Q: An arginine juts from a target loop, just ahead of a histidine and a cysteine. The protein is a PcfJ domain-containing protein from Avibacterium endocarditidis.

Its sequence is: MVERSELWHRRLLEEQQRREDEIHQQQLLKSWDGYIPYYKIKEVEFTALTTGKALYEEGQRMRHCIFTYTERCHAGCYLVFSVKYAEKLGKEVKQHYSTLGLYRNKQNQQWQIEQHRGKSNQSVSQYLEYIAKQFCLVLNDSLCVNNQAKMN

The starting minibinder is: GELREEVFEIAKEGLRKFIELSGDKEKAEKYYSELYEILFDVIKEELSEEKANKLAFKIIYRLYMGVAIKRDKEIILERVDRIIEEYLN

Structure prediction before any mutation:
């Protein structure tokens, strides 16, 4: 039979689990500005993931830990894009997915690529690395933080 | 049942590994995906791929985040055991 001290421990564990569940649900509901909702460079498409739920679903689809970045995104320090690449192989088209993460450099407010990973945290091709760098330039140009703020 | 026990044993090994890798973000994130695939492969033999992916994700996330916030091992495993029970019973 459970002793009195063990009953107290069980109750404590159950309350901590309830708290963790509430925190998890709150993470799903968080949202942030993605700045560019969609962009295409050649055959590569970039889609902003702007909610905790979107990161949750990306982590499930891609089997990596991107959902753990929700708080950084909500704080405005990180951005995540889903990347879709349609590779033509003769008559067939092969779809490749990857996840692009960018952090904001606090000193110059520019977005910089932190990581770009395929399914199960695998590396992406040099071509996708190059295209992602071009997208990062587009993102920073479109935001033009100093110019936009001063012109308005 | 048998799958429930197997999944839980894999989760316990995963917890031990995440504790070992604490402080090494790159290795921990790489292991996260490796363990995810292991759990998915084991679970999908008995559940639909959709349910197997959801269960594997819930287990992995709780293990990883539990270590990251320095949660007591017993608390992490009790939560994981309940998650497994929800899906496999």
């Amino acid at each position: 039979m459970v002793e009195r001290s063990e009953l107290w421990h069980r109750r404590l564990l159950e309350e901590q689990q309830r708290r963790e569940d509430e925190i998890h649900q709150q993470q799903l509901l968080k949202s942030w500005d993605g700045y560019i909702p969609y962009y295409k460079i050649k055959e590569v498409e970039f889609t902003a993931l702007t909610t905790g739920k979107a990161l949750y679903e990306e982590g499930q689809r891609m089997r990596h830990c991107i959902f753990t970045y929700t708080e950084r995104c909500h704080a405005g320090c990180y951005l995540v894009f889903s990347v879709k690449y349609a590779e033509k192989l003769g008559k067939e088209v092969k779809q490749h997915y990857s996840t692009l993460g960018l952090y904001r450099n606090k000193q110059n407010q520019q977005w910089q690529i932190e990581q770009h990973r395929g399914k199960s945290n695998q590396s992406v091709s040099q071509y996708l690395e190059y295209i992602a760098k071009q997208f990062c330039l587009v993102l920073n140009d479109s935001l033009c933080v100093n110019n936009q703020a001063k012109m308005n | 049942g048998e799958l429930r026990e197997e999944v839980f044993e894999i989760a316990k090994e995963g917890l031990r590994k995440f504790i070992e890798l604490s402080g090494d973000k790159e290795k921990a994130e790489k292991y996260y995906s490796e363990l995810y695939e292991i759990l998915f492969d084991v679970i999908k033999e008995e559940l639909s791929e959709e349910k197997a992916n959801k269960l594997a994700f819930k287990i992995i996330y709780r293990l990883y985040m539990g270590v990251a916030i320095k949660r007591d091992k017993e608390i992490i495993l009790e939560r994981v055991d309940r998650i497994i029970e929800e899906y496999l019973n």

How do they meet?

A: Binder helix 2 lies along the target's Arg63, His64 and Cys65; helix 3 covers its Tyr56, Phe67 and Thr68; helix 4 reaches its Leu13 and Gln17. All structures and outcomes here are computational predictions, not measurements. Each mutant is compared with the reference, the best design so far.

Q: What does E29I+Y32F+F57H+R82K do?

A: It is predicted to diminish binding sharply. No reliable pose emerges, so no swap can be singled out. Among the residues replaced, binder Glu29 hydrogen-bonds to target Tyr69, and binder Phe57 nestles against target Tyr56 and Phe67.

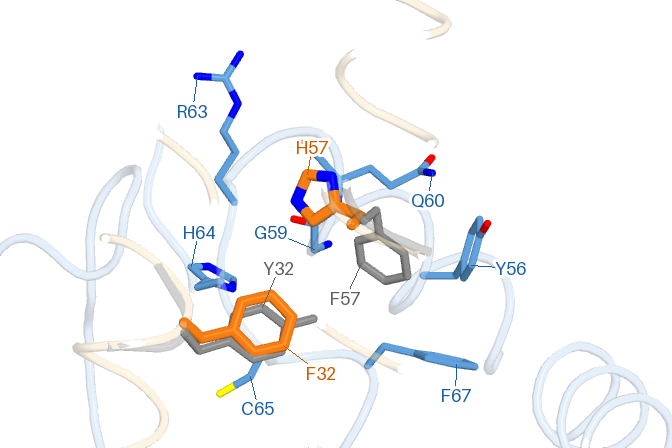
F57H and Y32F, overlaid on the reference pose near target Tyr56, His64 and Phe67, with old side chains gray, new ones orange and target residues blue. The close-ups each come from a single predicted structure, whose polar contacts are dashed; the description keeps to bonds found in a majority of the models.

Q: And E37D+N53S?

A: This mutant is inferior by the score. Binder Asp37 keeps glutamate's polar bonds to target Arg63 and Ser120 but loses the packing, probably because it is shorter. Binder Ser53 gives up asparagine's hydrogen bond to the target's Gln60 backbone.

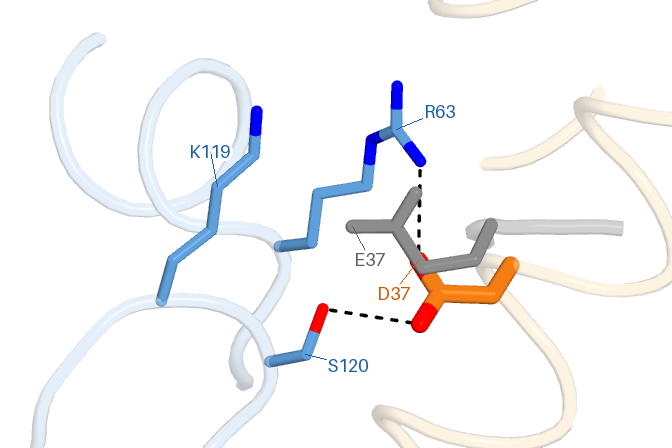
E37D beside target Arg63 and Ser120.

Q: What about N53T+K58E?

A: The pair is predicted to boost binding greatly and becomes the reference. On helix 3, Thr53 rests against target Gln60 instead of hydrogen-bonding to it, while Glu58 grazes target His24 and Tyr56, where lysine had no steady partner. Such light contacts hardly explain the gain.

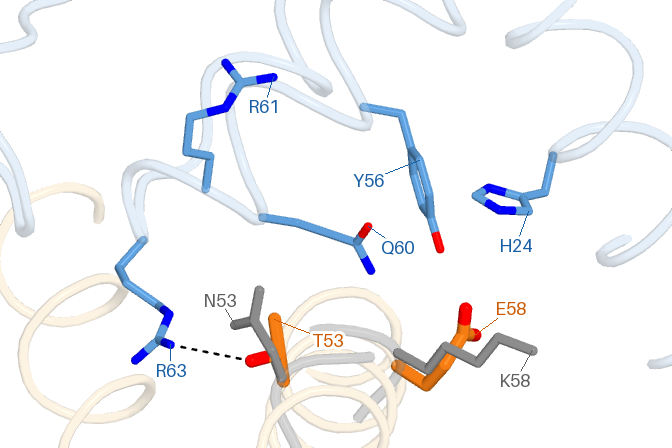
N53T and K58E near target His24, Tyr56 and Gln60.

Q: How does Y32H+S33Q+F40Y+E58D fare?

A: It is far inferior by the score, with no dependable pose. In the reference, binder Tyr32 leans on target His64 and Cys65, and binder Ser33 bonds to the target's Arg63 backbone. Glutamine may crowd that spot, though the cause is uncertain.

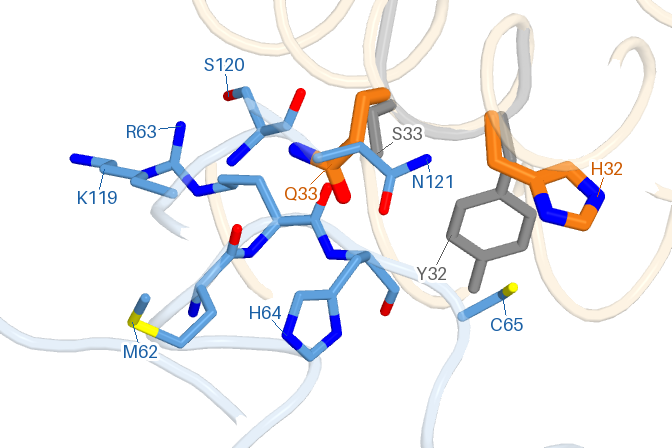
S33Q and Y32H, overlaid on the reference pose near target Arg63, His64 and Ser120.

Q: And Y32F+I69R+I75L+R79I?

A: These swaps are predicted to boost binding, and all carry forward. Binder Phe32 adds target Phe67 to tyrosine's contacts. On helix 4, Leu75 extends beyond target Leu13 to Gln16, Gln17 and Glu20, while Ile79 trades a salt bridge with target Asp21 for packing against Glu20. Binder Arg69 only skims the surface. Broader nonpolar contact plausibly helps.

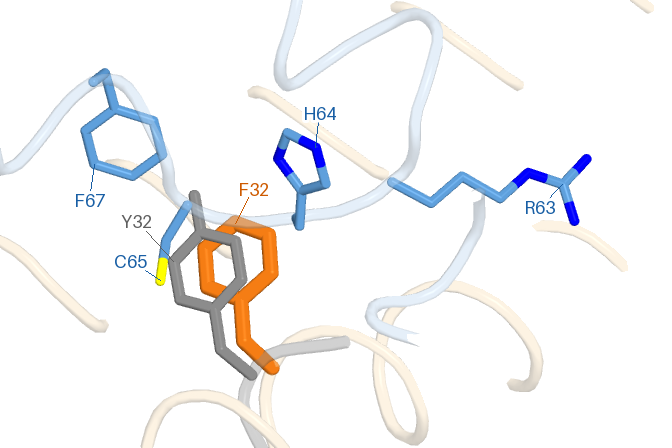
Y32F beside target His64, Cys65 and Phe67.

Q: What comes of F32W+E58Q+Y61E+R62T?

A: The mutant is predicted to diminish binding greatly. Binder Trp32 touches target Thr68 instead of Phe67. Binder Glu61 keeps a hydrogen bond to target His24 but lacks the ring that lay against His24 and Tyr56, and binder Thr62 forfeits the salt bridge to target Asp21.

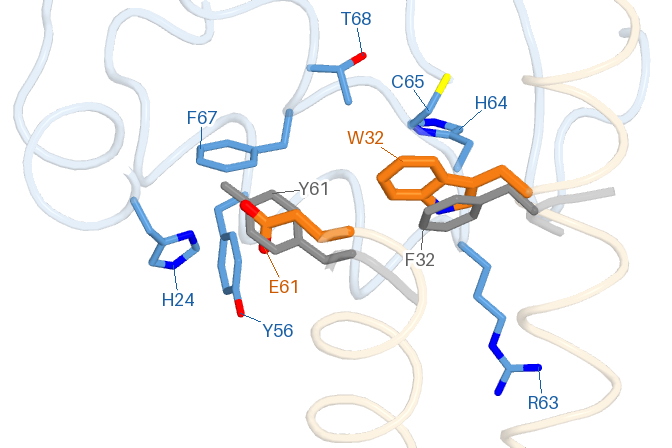
F32W and Y61E among target His24, Tyr56, Phe67 and Thr68.

Q: And E29Y+Y36V+R71K+E74R?

A: By the score it is level, so the reference stays. Binder Val36 still meets target Arg63, and binder Lys71 preserves the salt bridge to target Glu20. Binder Tyr29 gains a hydrogen bond to target Thr68, perhaps offsetting the one to target His9 lost at binder position 74.

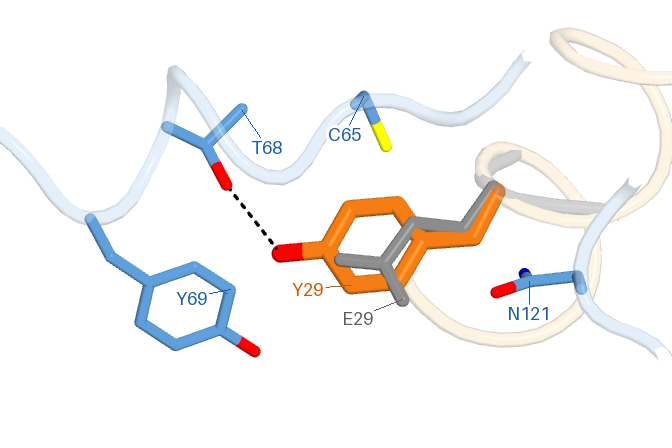
E29Y beside target Cys65 and Thr68.

Q: What does F32Y+F40V+T53D+E78S give?

A: A far inferior design by the score. The binder docks differently, with its Tyr32 against target Trp8, His9 and Leu12, and the other swapped positions lose touch with the target. The contacts don't reveal what triggers the move.

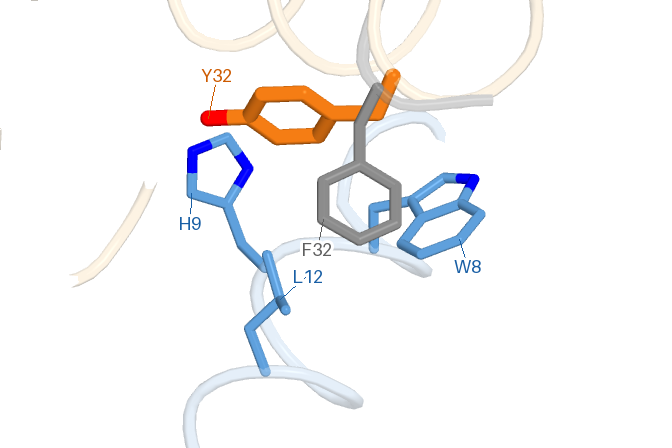
F32Y near target Trp8, His9 and Leu12, with the reference overlaid on the mutant's pose.

Q: How about F32K+E37N+K54Y+R69H?

A: This set is predicted to diminish binding. Binder Lys32 hydrogen-bonds to target Cys65 and Thr68 but abandons His64 and Phe67. Uncharged Asn37 cannot keep the binder's salt bridge from that position to target Arg63, and binder Ser33 loses its backbone bond there.

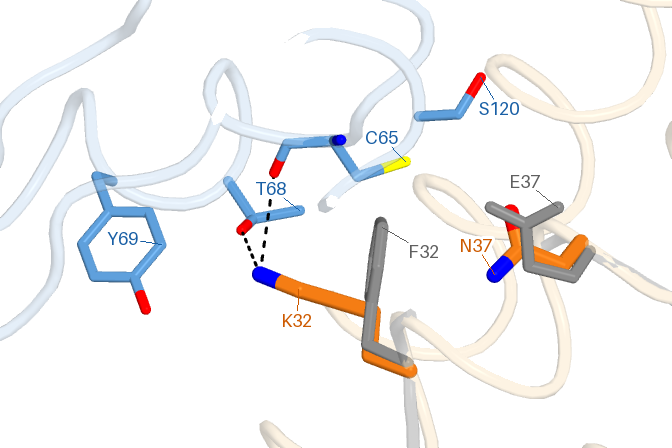
F32K and E37N near target Cys65, Thr68 and Ser120, with the reference overlaid on the mutant's pose.

Q: And F32Q+F40V+Y61S+R69Q?

A: By the score, it is far inferior. Binder Gln32 bonds to target Asn121 but leaves His64 and Phe67, while binder Ser61 is too small to span target His24, Tyr56 and Phe67. New hydrogen bonds seem a poor substitute for the rings.

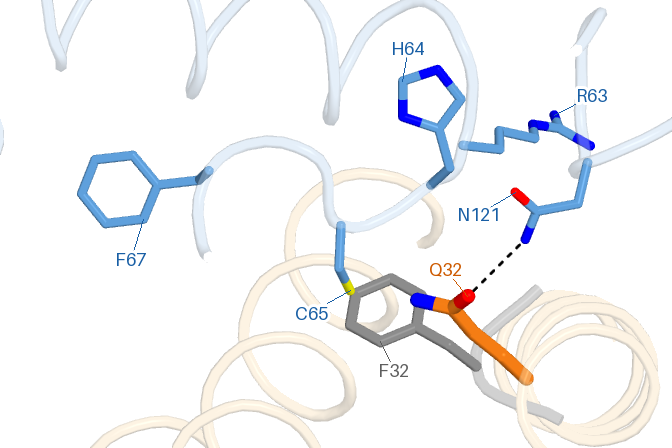
F32Q near target His64, Cys65 and Asn121.

Q: What happens with F32Y+E58A+Y64D+I79V?

A: It is predicted to diminish binding steeply. Binder Asp64 scarcely reaches target Thr68, which tyrosine covered, and the smaller binder Val79 loses target Glu20. Binder positions 32, 57 and 65 all slip off target Phe67, suggesting a looser fit.

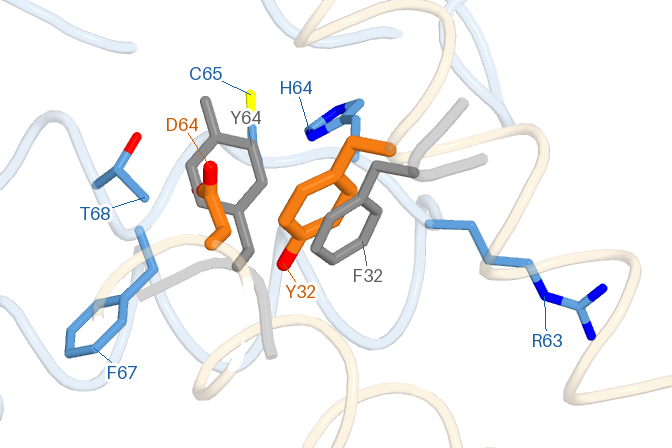
F32Y and Y64D near target Cys65, Phe67 and Thr68.

Q: And F32E+F57H?

A: The pair is far inferior by the score. Binder Glu32 bonds to the target's Cys65 backbone but leaves His64, and binder His57 keeps most of phenylalanine's neighbors. Neither touches target Phe67, a surface that presumably suits polar side chains poorly.

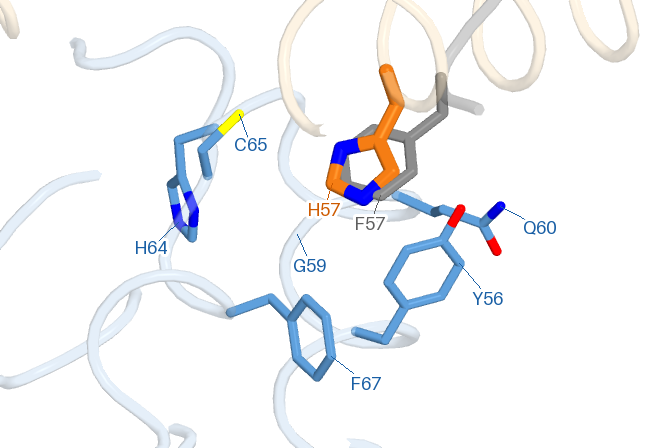
F57H among target Tyr56, Gln60 and Phe67.

Q: What about Y36M+F40I+E78A+E85R?

A: This mutant is superior by the score and becomes the reference. Binder Met36 and Ile40 both lie against target Arg63, which Phe40 only brushed; aliphatic groups may suit arginine's hydrocarbon stem. Binder Ala78 exchanges a salt bridge with target Arg10 for contact with Leu13, and binder Arg85 has no steady partner. Elsewhere, binder Glu49 pairs with target Arg63, although binder Phe32 and Phe57 leave target Phe67.

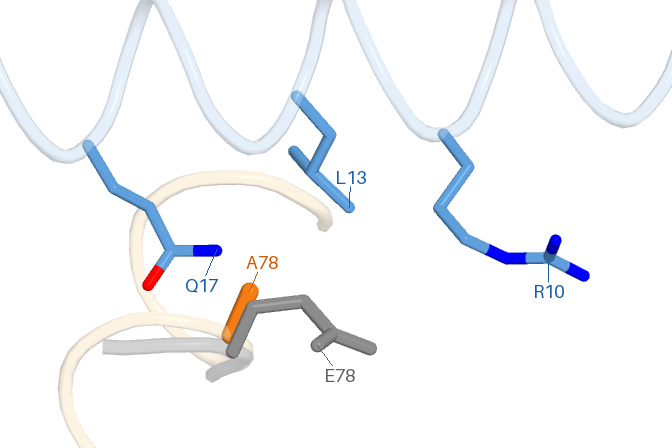
E78A near target Arg10, Leu13 and Gln17.

Q: And S33N+E58L+M65N+I79Q?

A: Together they are predicted to diminish binding greatly. Binder Asn33 loses serine's bond to the target's Arg63 backbone, binder Asn65 drops methionine's contact with target Thr68, and binder Gln79 no longer reaches target Glu20.

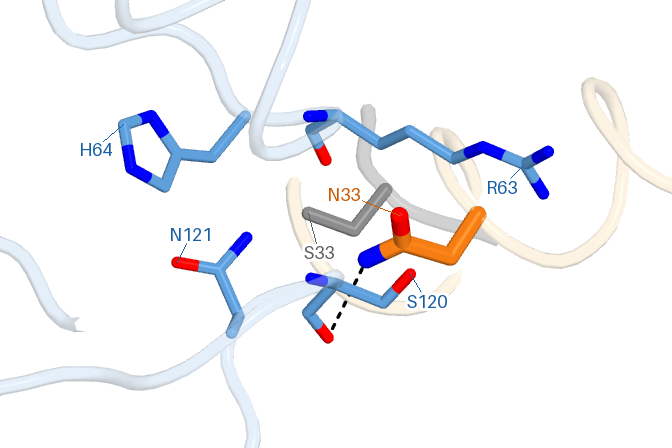
S33N beside target Arg63 and Ser120.

Q: What does E9N+F32Y+K51E+E58M do?

A: Predicted binding is essentially unchanged, and the reference stands. Binder positions 9 and 51 have no steady target contact, Met58 grazes target Tyr56 as glutamate did, and Tyr32 matches phenylalanine's contacts. That suggests tyrosine alone does not explain the earlier F32Y losses.

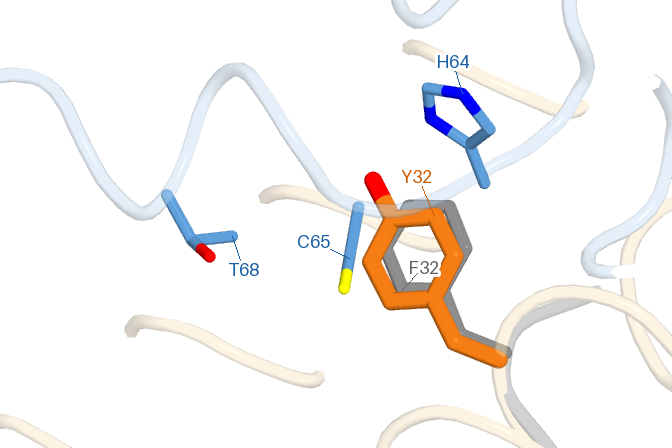
F32Y beside target His64 and Cys65.

Q: Which design is best overall?

A: The one carrying Y32F+Y36M+F40I+N53T+K58E+I69R+I75L+E78A+R79I+E85R, far superior to the start by the score and confidently posed.

Its sequence is: GELREEVFEIAKEGLRKFIELSGDKEKAEKYFSELMEILIDVIKEELSEEKATKLAFEIIYRLYMGVARKRDKELILAIVDRIIREYLN

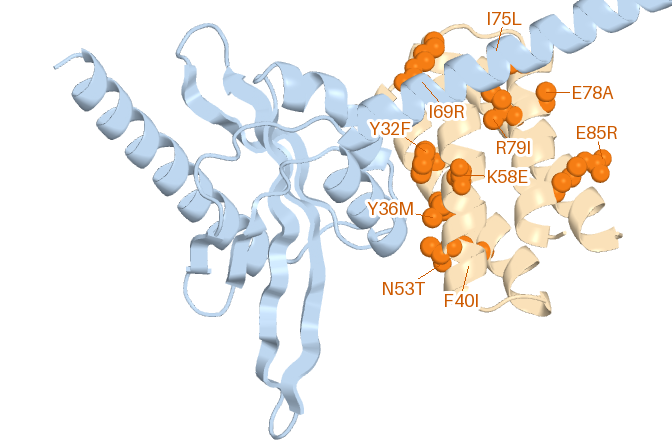
The final complex, target pale blue and binder pale orange, with side chains changed from the start as orange spheres.

Q: What does this target want from a binder?

A: The predictions favor surrounding target Arg63 with aliphatic side chains at binder 36 and 40, glutamates at 37 and 49, and serine at 33 for its backbone. They favor phenylalanine or tyrosine at binder 32 against target His64 and Cys65, and binder Phe57, Tyr61, Tyr64 and Met65 over the patch from target Tyr56 to Thr68. Nonpolar residues at binder 75, 78 and 79 suit the helix bearing target Leu13 and Gln17, with positive charges at binder 62 and 71 meeting its Asp21 and Glu20.

The predictions disfavor polar replacements for the binder's central rings or Met65, larger residues at 33, and shorter ones at 37. Because the swaps come in groups, each single-position preference remains an inference.